User: The target is the pentacotripeptide-repeat region of a PRORP domain-containing protein from Selaginella moellendorffii.

Target sequence: MELHGVDFDAVTYVCLLTACSHAGMIDRGRDFFSSMADDRKISQAVEHYACVVDLLARAGWLTQADELIRVIPFEVDVETYMALLGACRMQNDFCLGCRIVRRVLQLNPCHLGAYSLLHNMLTNFAS

Starting binder: MSERQRKIFKKIFDIATLFFRLFPIVSGDDDDDFDVDREEFEKSLDKLDSALNKNGDDISEEDFRVMAKIIQFLLEIIEENPDFFKYFAKQ

Predicted starting complex, target first:
């Protein structure tokens, strides 16, 4: 992916964004996301948005992750909400966490991971 | 569903059930957004409690949907009354 003259495609950007998320390279990941539309004319699909939500959530940037997820022009899959919910649990953001749990359970009432996180959040909030 | 996950599900249900039995008495307030009357809601809670206590049975998809609806209502009330929930949980 680093060779000159190699065309980047949508899958290339999933890999770049995922690597940024794992490395904690928030600014770099946001730059890649912007550049795919602006510089490369590659449409930002739901999986690219999901990578950026994950990047922001893992960094603890919950306000920015929430703002992004609400403007995604696609139906957001449950796993994207779960990434933000996990970050809400880690940061003890009960209000946002409750909104995200409600959304996850609307999409999948049987999501066992959501129930586990909900239980953890309820017990932490009460303490 | 693993045994650990079933226990977690049961704990959430028990919190919700106790909260709803105590919340209307303490506040004197019914949620106007709730279309099901209290008797029907309590029958749903009793049915789900029975399903959760059955030995060896999996939780049905219908039971998950009932539970998700109960949780939706619980979280709405907690968001509107966070201090009451903290007091309730401290006992």
């Amino acid at each position: 992916m680093e060779l000159h003259g190699v065309d980047f495609d949508a899958v290339t950007y999933v890999c770049l964004l995922t690597a940024c998320s794992h490395a904690g390279m928030i600014d770099r990941g946001r730059d890649f996301f912007s550049s795919m539309a602006d510089d490369r004319k590659i449409s930002q699909a739901v999986e690219h948005y999901a990578c950026v939500v994950d990047l922001l959530a893992r960094a603890g940037w919950l306000t920015q992750a929430d703002e992004l997820i609400r403007v995604i022009p696609f139906e957001v899959d449950v796993e994207t909400y779960m990434a933000l919910l996990g970050a809400c649990r880690m940061q003890n953001d009960f209000c946002l966490g409750c909104r995200i749990v409600r959304r996850v359970l609307q999409l999948n009432p049987c999501h066992l991971g959501a129930y586990s996180l909900l239980h953890n959040m309820l017990t932490n909030f009460a303490s | 569903m693993s045994e650990r996950q079933r226990k977690i599900f049961k704990k959430i249900f028990d919190i919700a059930t106790l909260f709803f039995r105590l919340f209307p008495i303490v506040s004197g307030d019914d949620d106007d957004d709730f279309d099901v009357d209290r008797e029907e809601f309590e029958k749903s809670l009793d049915k789900l409690d029975s399903a959760l206590n059955k030995n060896g049975d999996d939780i049905s998809e219908e039971d998950f949907r009932v539970m998700a609806k109960i949780i939706q209502f619980l979280l709405e009330i907690i968001e509107e009354n966070p201090d009451f929930f903290k007091y309730f949980a401290k006992q």

All structures and effects here come from computation rather than experiment.

Hypothetically, would mutating the binder's methionine 1 to leucine, methionine 67 to leucine and alanine 68 to glycine make it worse at binding or better?

Model: Much worse, by prediction. In the starting design, our baseline, Met67 and Ala68 on the third helix rest against the target's Tyr115 and Pro109, while Met1 grazes its Leu112. The variant has no reliable modelled placement. Glycine may loosen the helix, but the mutations can't be judged separately.

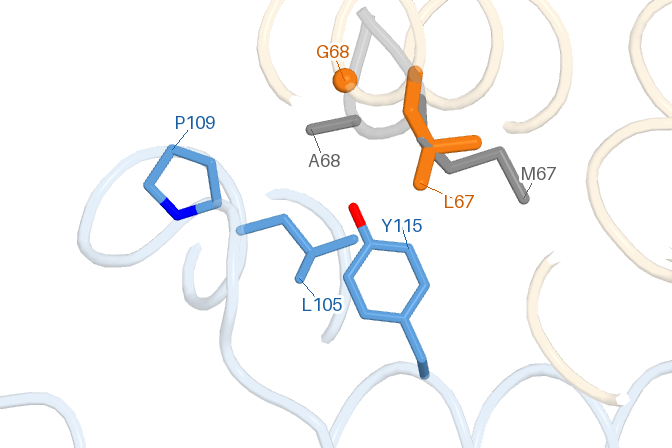
Alanine 68 to glycine and methionine 67 to leucine near target Leu105, Pro109 and Tyr115, with old side chains gray, new ones orange and target residues blue. The close-ups each come from a single predicted structure, whose polar contacts are dashed; a bond that most other predictions lack is treated as absent in the text.

User: Does changing lysine 11 to arginine, phenylalanine 64 to leucine and glutamate 76 to leucine improve predicted binding?

Model: No, it makes it far worse. The binder's Phe64, on the third helix, spans target Pro109, Cys110, Leu112 and Tyr115, whereas leucine keeps only Cys110, suggesting this patch needs a broad ring. Binder Gln72 also loses its hydrogen bonds to target Arg102. Contacts at 11 and 76 change little.

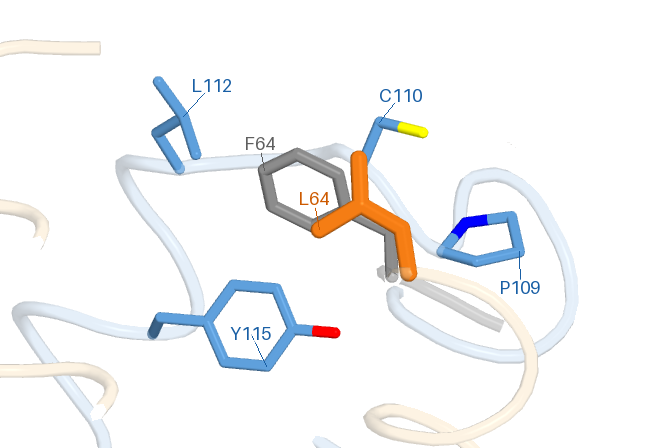
Phenylalanine 64 to leucine beside target Pro109, Cys110, Leu112 and Tyr115.

User: Tell me whether the design with phenylalanine 9 to histidine, glutamate 61 to aspartate and alanine 89 to serine gains or loses affinity.

Model: It loses much of its predicted affinity, and its position on the target becomes uncertain. The binder's Phe9, on the first helix, meets target Tyr115, and Ala89, on the fourth, meets target Ala126. Making both more polar may weaken these greasy contacts. Glu61 is only marginally involved.

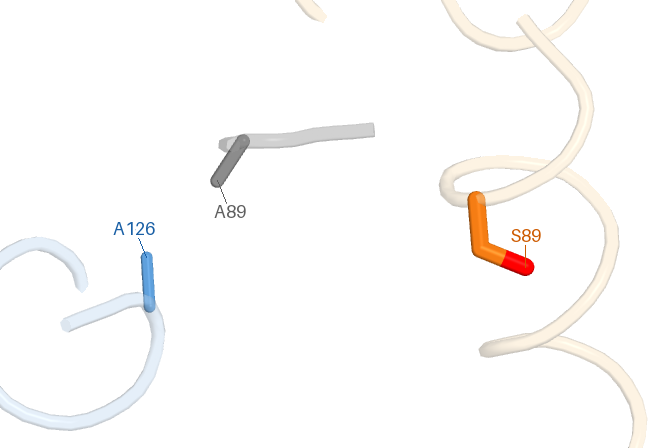
Alanine 89 to serine near target Ala126, overlaid on the baseline's pose.

User: Would lysine 11 to histidine with leucine 75 to valine make binding worse or better?

Model: Neither, in the prediction, so the baseline stays. The binder's His11 adds a hydrogen bond to target His119, which lysine simply leans on. On the third helix, the shorter Val75 keeps target Cys98 and Arg102 but no longer reaches Val101 or Leu118. Gain and loss may cancel.

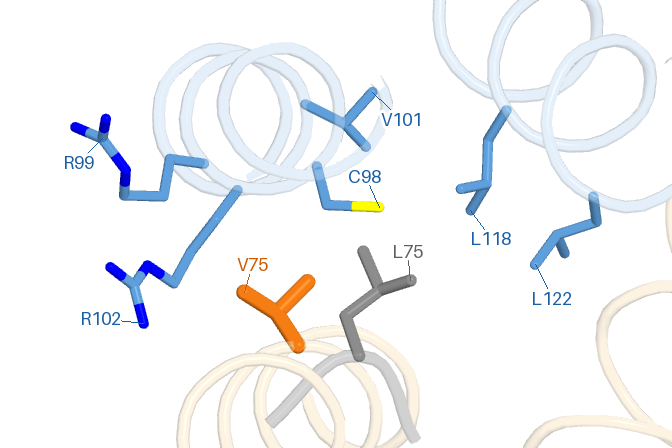
Leucine 75 to valine among target Cys98, Arg99, Val101, Arg102, Leu118 and Leu122.

User: Does the combination of phenylalanine 9 to methionine, leucine 75 to phenylalanine and lysine 86 to tyrosine improve binding?

Model: No, predicted binding is worse. The binder's Met9 and Phe75 keep their predecessors' partners, but Tyr86, on the fourth helix, gives up lysine's contact with target Phe125. Binder Ala68 also leaves target Pro109. The bulkier Phe75 might shift the helix, though no single cause is isolated.

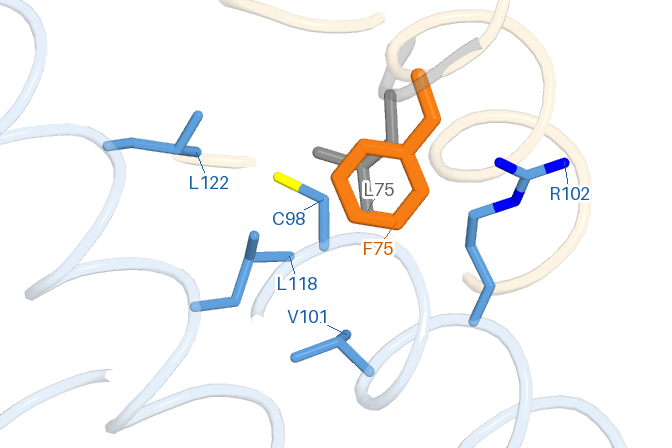
Leucine 75 to phenylalanine among target Cys98, Val101, Arg102, Leu118 and Leu122.

User: Does a design with arginine 65 to glutamate and alanine 89 to isoleucine gain or lose affinity?

Model: Neither; predicted affinity is about the same. Binder position 65 still touches target Pro109 despite the charge reversal, and Ile89 still meets target Ala126. Both sites seem tolerant, even with some contacts lost elsewhere. The baseline stays.

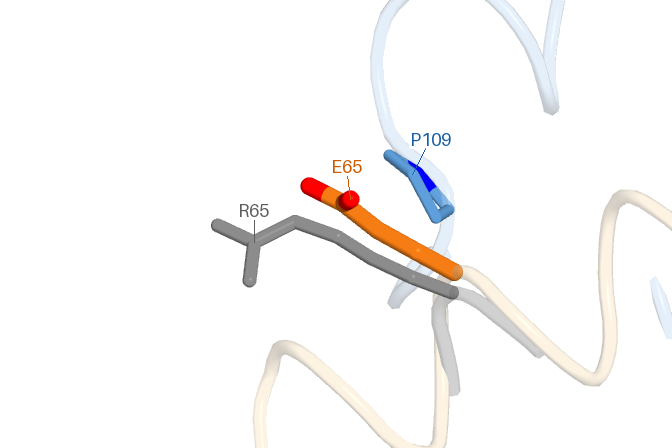
Arginine 65 to glutamate beside target Pro109.

User: Hypothetically, would lysine 11 to threonine, isoleucine 78 to tyrosine and lysine 86 to valine make this binder worse or better?

Model: Far worse, as modelled, with no dependable bound arrangement. In the baseline these residues touch target His119, Phe94 and Phe125, respectively. Tyrosine may crowd Phe94, while threonine and valine lack lysine's reach and are less suited to helices.

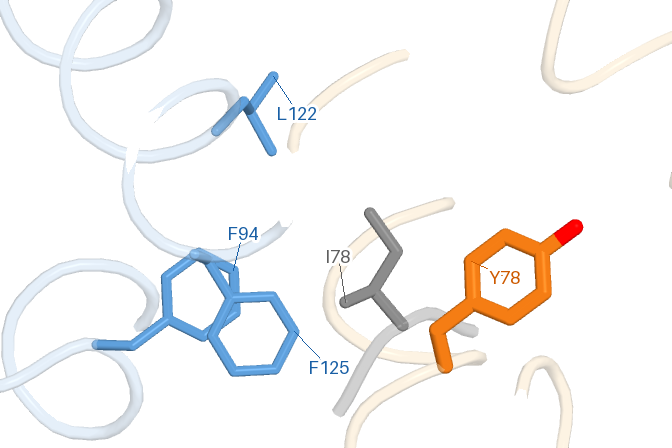
Isoleucine 78 to tyrosine near target Phe94, Leu122 and Phe125, overlaid on the baseline's pose.

User: Does isoleucine 8 to leucine with phenylalanine 64 to tyrosine improve binding?

Model: No, it is predicted to make binding worse. The binder's Leu8, on the first helix, keeps target Tyr115 and Ser116 and adds His119. Tyr64, however, retains only Cys110, and binder Gln72 loses its hydrogen bonds to target Arg102. A ring alone seems insufficient at 64, where the added hydroxyl may fit poorly.

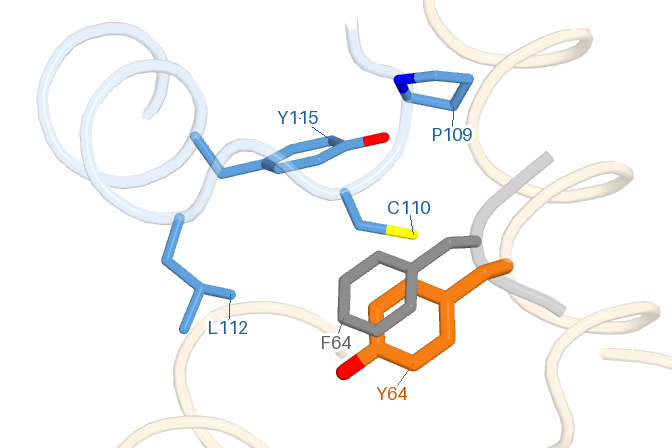
Phenylalanine 64 to tyrosine beside target Pro109, Cys110, Leu112 and Tyr115.

User: Tell me whether phenylalanine 9 to methionine with isoleucine 15 to glycine gains or loses affinity.

Model: It gains predicted affinity and becomes the baseline. The binder's flexible Met9 keeps the contact with target Tyr115, and Met1 settles against target Leu112. Position 15, on the first helix, has no lasting target contact before or after. Binder Gln72 loses its hydrogen bonds and Leu75 leaves target Leu118, so the contacts don't readily explain the gain.

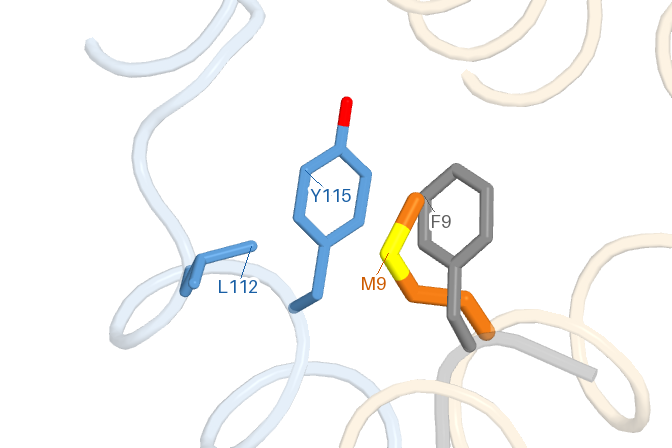
Phenylalanine 9 to methionine near target Leu112 and Tyr115.

User: Would isoleucine 12 to valine, glutamate 61 to lysine and phenylalanine 85 to isoleucine make that baseline worse or better?

Model: Worse, the prediction says. The binder's Ile12, on the first helix, reaches target Tyr115, Leu118 and His119, while valine holds only His119. On the fourth helix, Ile85 keeps target Phe125 but trades Leu122 for Phe94 and Ala126. Lys61 makes no stable contact. Reduced hydrophobic coverage is a plausible cause.

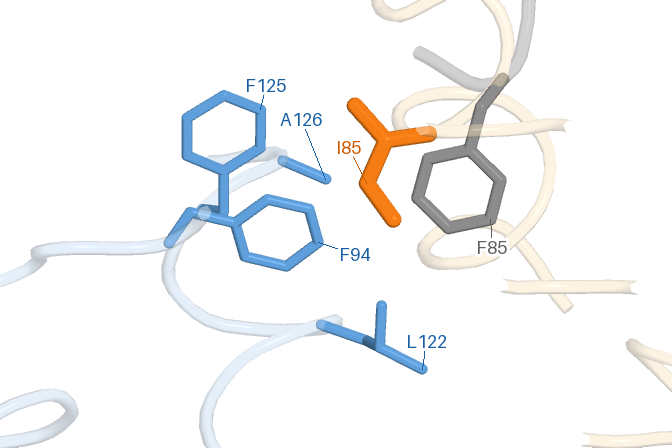
Phenylalanine 85 to isoleucine among target Phe94, Leu122, Phe125 and Ala126.

User: Does glutamine 72 to histidine with leucine 75 to lysine improve binding?

Model: No, predicted binding is far worse, and the model finds no convincing fit. The binder's Leu75 lies against target Cys98, Val101 and Arg102, so lysine would put a positive charge on a largely greasy patch beside another positive charge. Binder Gln72 only brushes target Gln106, and histidine's share is unknown.

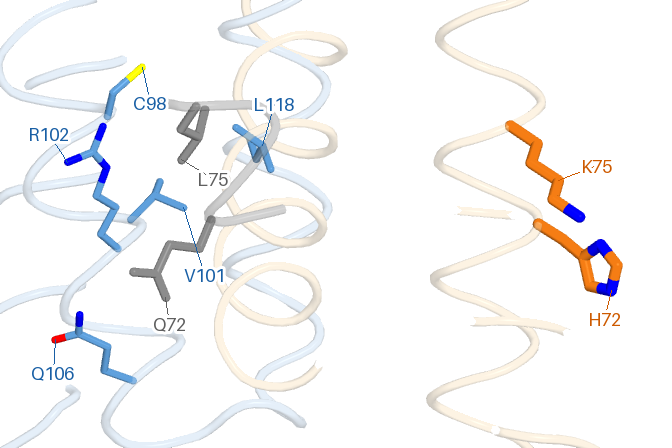
Leucine 75 to lysine and glutamine 72 to histidine near target Cys98, Val101, Arg102, Gln106 and Leu118, overlaid on the baseline's pose.

User: Does the design with phenylalanine 64 to histidine and isoleucine 71 to leucine gain or lose affinity?

Model: It loses heavily in the prediction, leaving no trustworthy complex. Histidine is smaller and more polar than the binder's Phe64, probably a poor match for the patch around target Pro109. Leucine also reshapes the side chain at 71, where isoleucine fits against target Leu105, Tyr115 and Leu118.

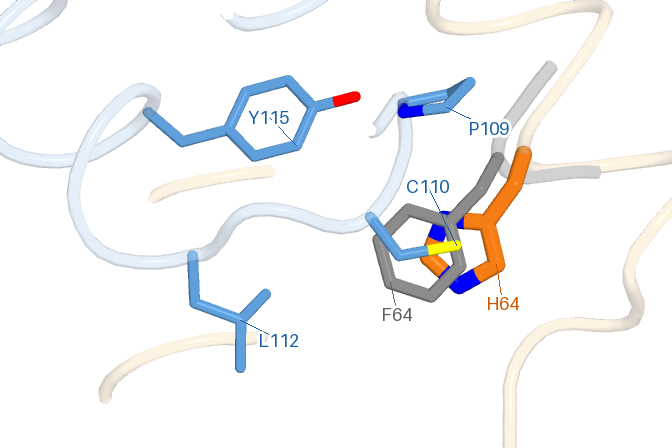
Phenylalanine 64 to histidine beside target Pro109, Cys110, Leu112 and Tyr115.

User: Hypothetically, would alanine 68 to glycine with glutamate 76 to threonine make binding worse or better?

Model: Worse, as computed. Without its methyl group, binder position 68 loses target Pro109 and only skims Tyr115. Thr76, like glutamate, is barely in reach of target Arg102. Binder Gln72 regains a hydrogen bond to Arg102, apparently too little to offset the lost contact or a less stable helix.

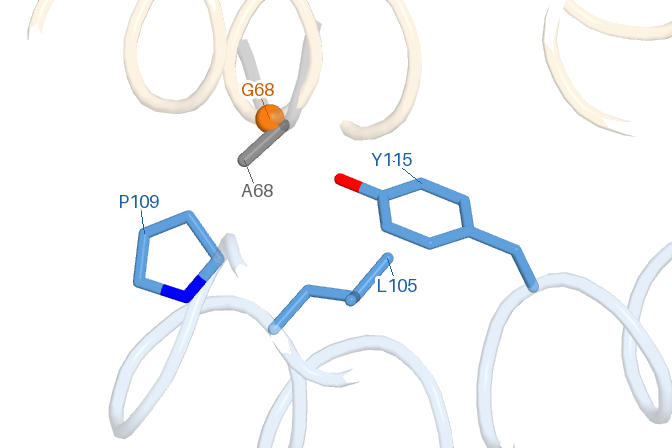
Alanine 68 to glycine near target Leu105, Pro109 and Tyr115.

User: Does glutamine 5 to glutamate with phenylalanine 85 to leucine improve binding?

Model: No, it is predicted to be roughly neutral, so the baseline stays. The binder's Glu5, on the first helix, keeps target Leu112. Leu85 retains target Leu122 and Phe125 and adds Phe94 and Ala126, suggesting a ring is optional here. Losses at binder Ala68 and Lys86 may offset those additions.

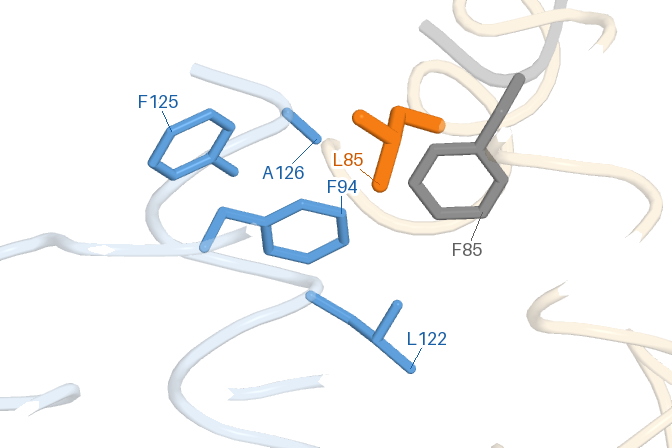
Phenylalanine 85 to leucine among target Phe94, Leu122, Phe125 and Ala126.

User: Tell me whether glutamine 5 to glutamate, isoleucine 8 to leucine and glutamine 72 to asparagine together gain or lose affinity.

Model: They gain predicted affinity, and this design becomes the baseline. The binder's Asn72 hydrogen-bonds to target Arg102, where glutamine only grazed Gln106. Leu8 adds target Ser116 to its His119 contact, and Glu5 stays on Leu112. Binder Glu76 now leans on Arg102 and Leu75 recovers Leu118, though Ile12 and Ile71 lose some contact. A better hold around Arg102 may help, but no mutation earns the credit alone.

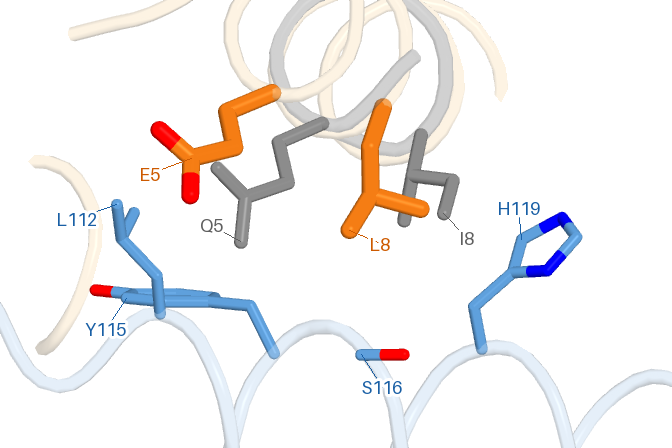
Isoleucine 8 to leucine and glutamine 5 to glutamate near target Leu112, Tyr115, Ser116 and His119.

User: Would isoleucine 12 to tyrosine, phenylalanine 64 to valine and lysine 86 to phenylalanine make binding worse or better?

Model: Much worse, by prediction, with no settled binding position. Valine probably can't cover the patch under the binder's Phe64, and tyrosine may be too bulky where Ile12 meets target Tyr115 and His119. Whether Phe86 could keep lysine's contact with target Phe125 is unclear.

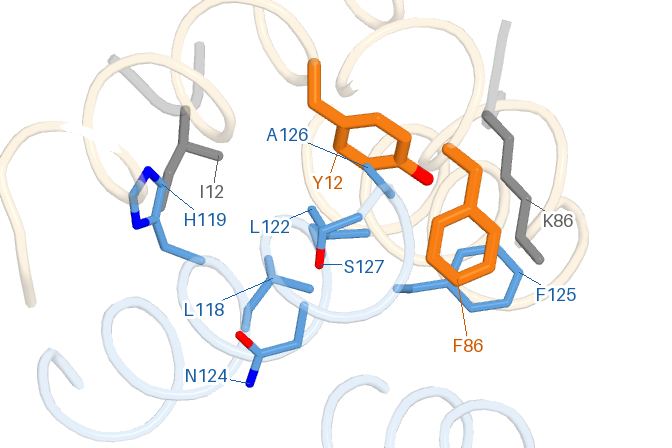
Isoleucine 12 to tyrosine and lysine 86 to phenylalanine near target Leu118, His119, Leu122, Asn124, Phe125, Ala126 and Ser127, overlaid on the baseline's pose.

User: Does isoleucine 12 to tyrosine with phenylalanine 85 to asparagine improve binding?

Model: No, predicted binding is far worse, again without a credible placement. The binder keeps Phe64 this time, which adds suspicion to Tyr12. But Asn85 also puts a small polar group where phenylalanine covers target Leu122, Phe125 and Ala126, so either could be responsible.

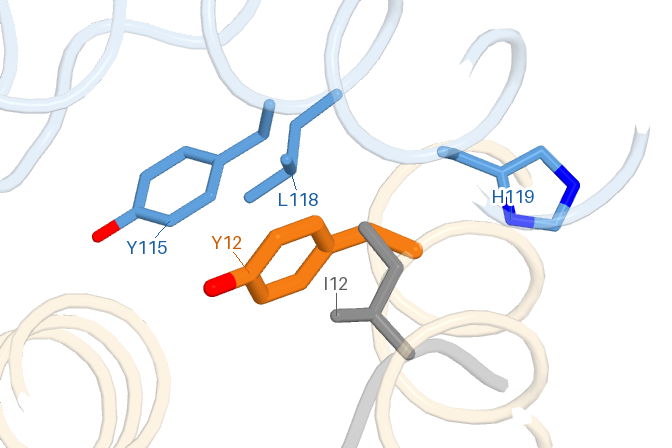
Isoleucine 12 to tyrosine near target Tyr115, Leu118 and His119.

User: Does the design with methionine 1 to phenylalanine, arginine 65 to proline and methionine 67 to leucine gain or lose affinity?

Model: It loses a great deal of predicted affinity, and the bound arrangement is unresolved. These binder positions normally touch target Leu112, Pro109 and Tyr115, respectively. Proline probably distorts the third helix right beside Phe64, although Leu67 also appeared in an earlier design that fared badly.

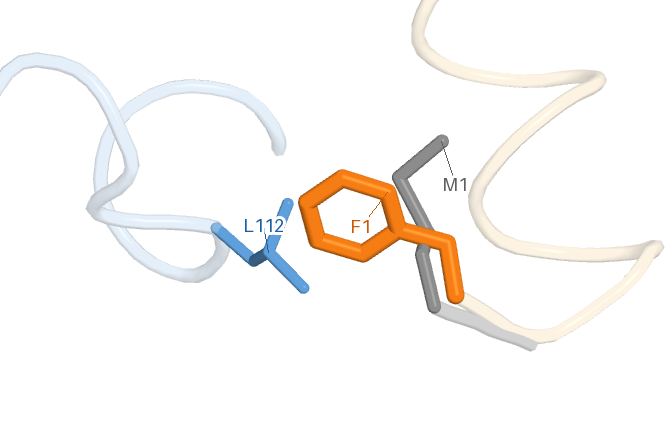
Methionine 1 to phenylalanine near target Leu112.

User: Which design is best overall, and what does this target want?

Model: The best carries glutamine 5 to glutamate, isoleucine 8 to leucine, phenylalanine 9 to methionine, isoleucine 15 to glycine and glutamine 72 to asparagine. It is predicted to bind far better than the start, with a confidently modelled interface.

Its sequence: MSERERKLMKKIFDGATLFFRLFPIVSGDDDDDFDVDREEFEKSLDKLDSALNKNGDDISEEDFRVMAKIINFLLEIIEENPDFFKYFAKQ

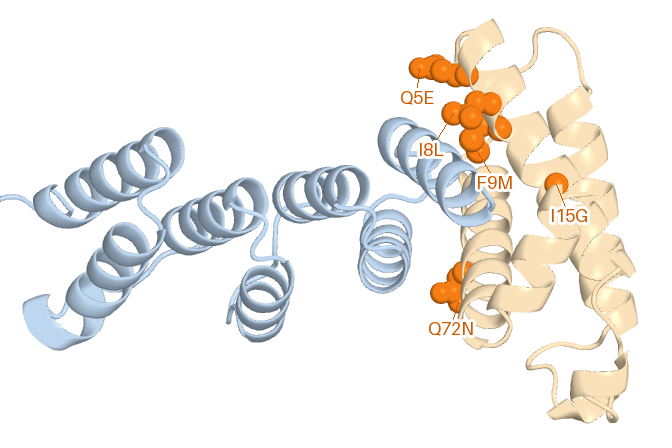
The whole final complex, with the target pale blue, the binder pale orange and side chains that differ from the start as orange spheres.

The predictions favor a mostly hydrophobic binder face, though mutations always came in groups, so individual preferences are inferences. On the third helix, they favor Phe64 over the target's patch from Pro109 to Tyr115, Met67 against Tyr115, a small Ala68 against Pro109, and aliphatic residues at 71, 75 and 78 along Leu105, Val101, Leu118 and Phe94. The target's Arg102 suits polar partners: a hydrogen bond from binder Asn72 and salt bridges from Glu76 and Glu79.

On the first helix, they favor medium-sized nonpolar residues, Leu8, Met9 and Ile12, across target Tyr115, Ser116 and His119. On the fourth, phenylalanine or leucine at 85 covers target Leu122 and Phe125, with binder Pro82 and Lys86 also against Phe125.

They disfavor replacing the binder's Phe64, shrinking or enlarging Ile12, putting charge at 75 or polarity at 9 or 85, and introducing proline at 65 or glycine at 68.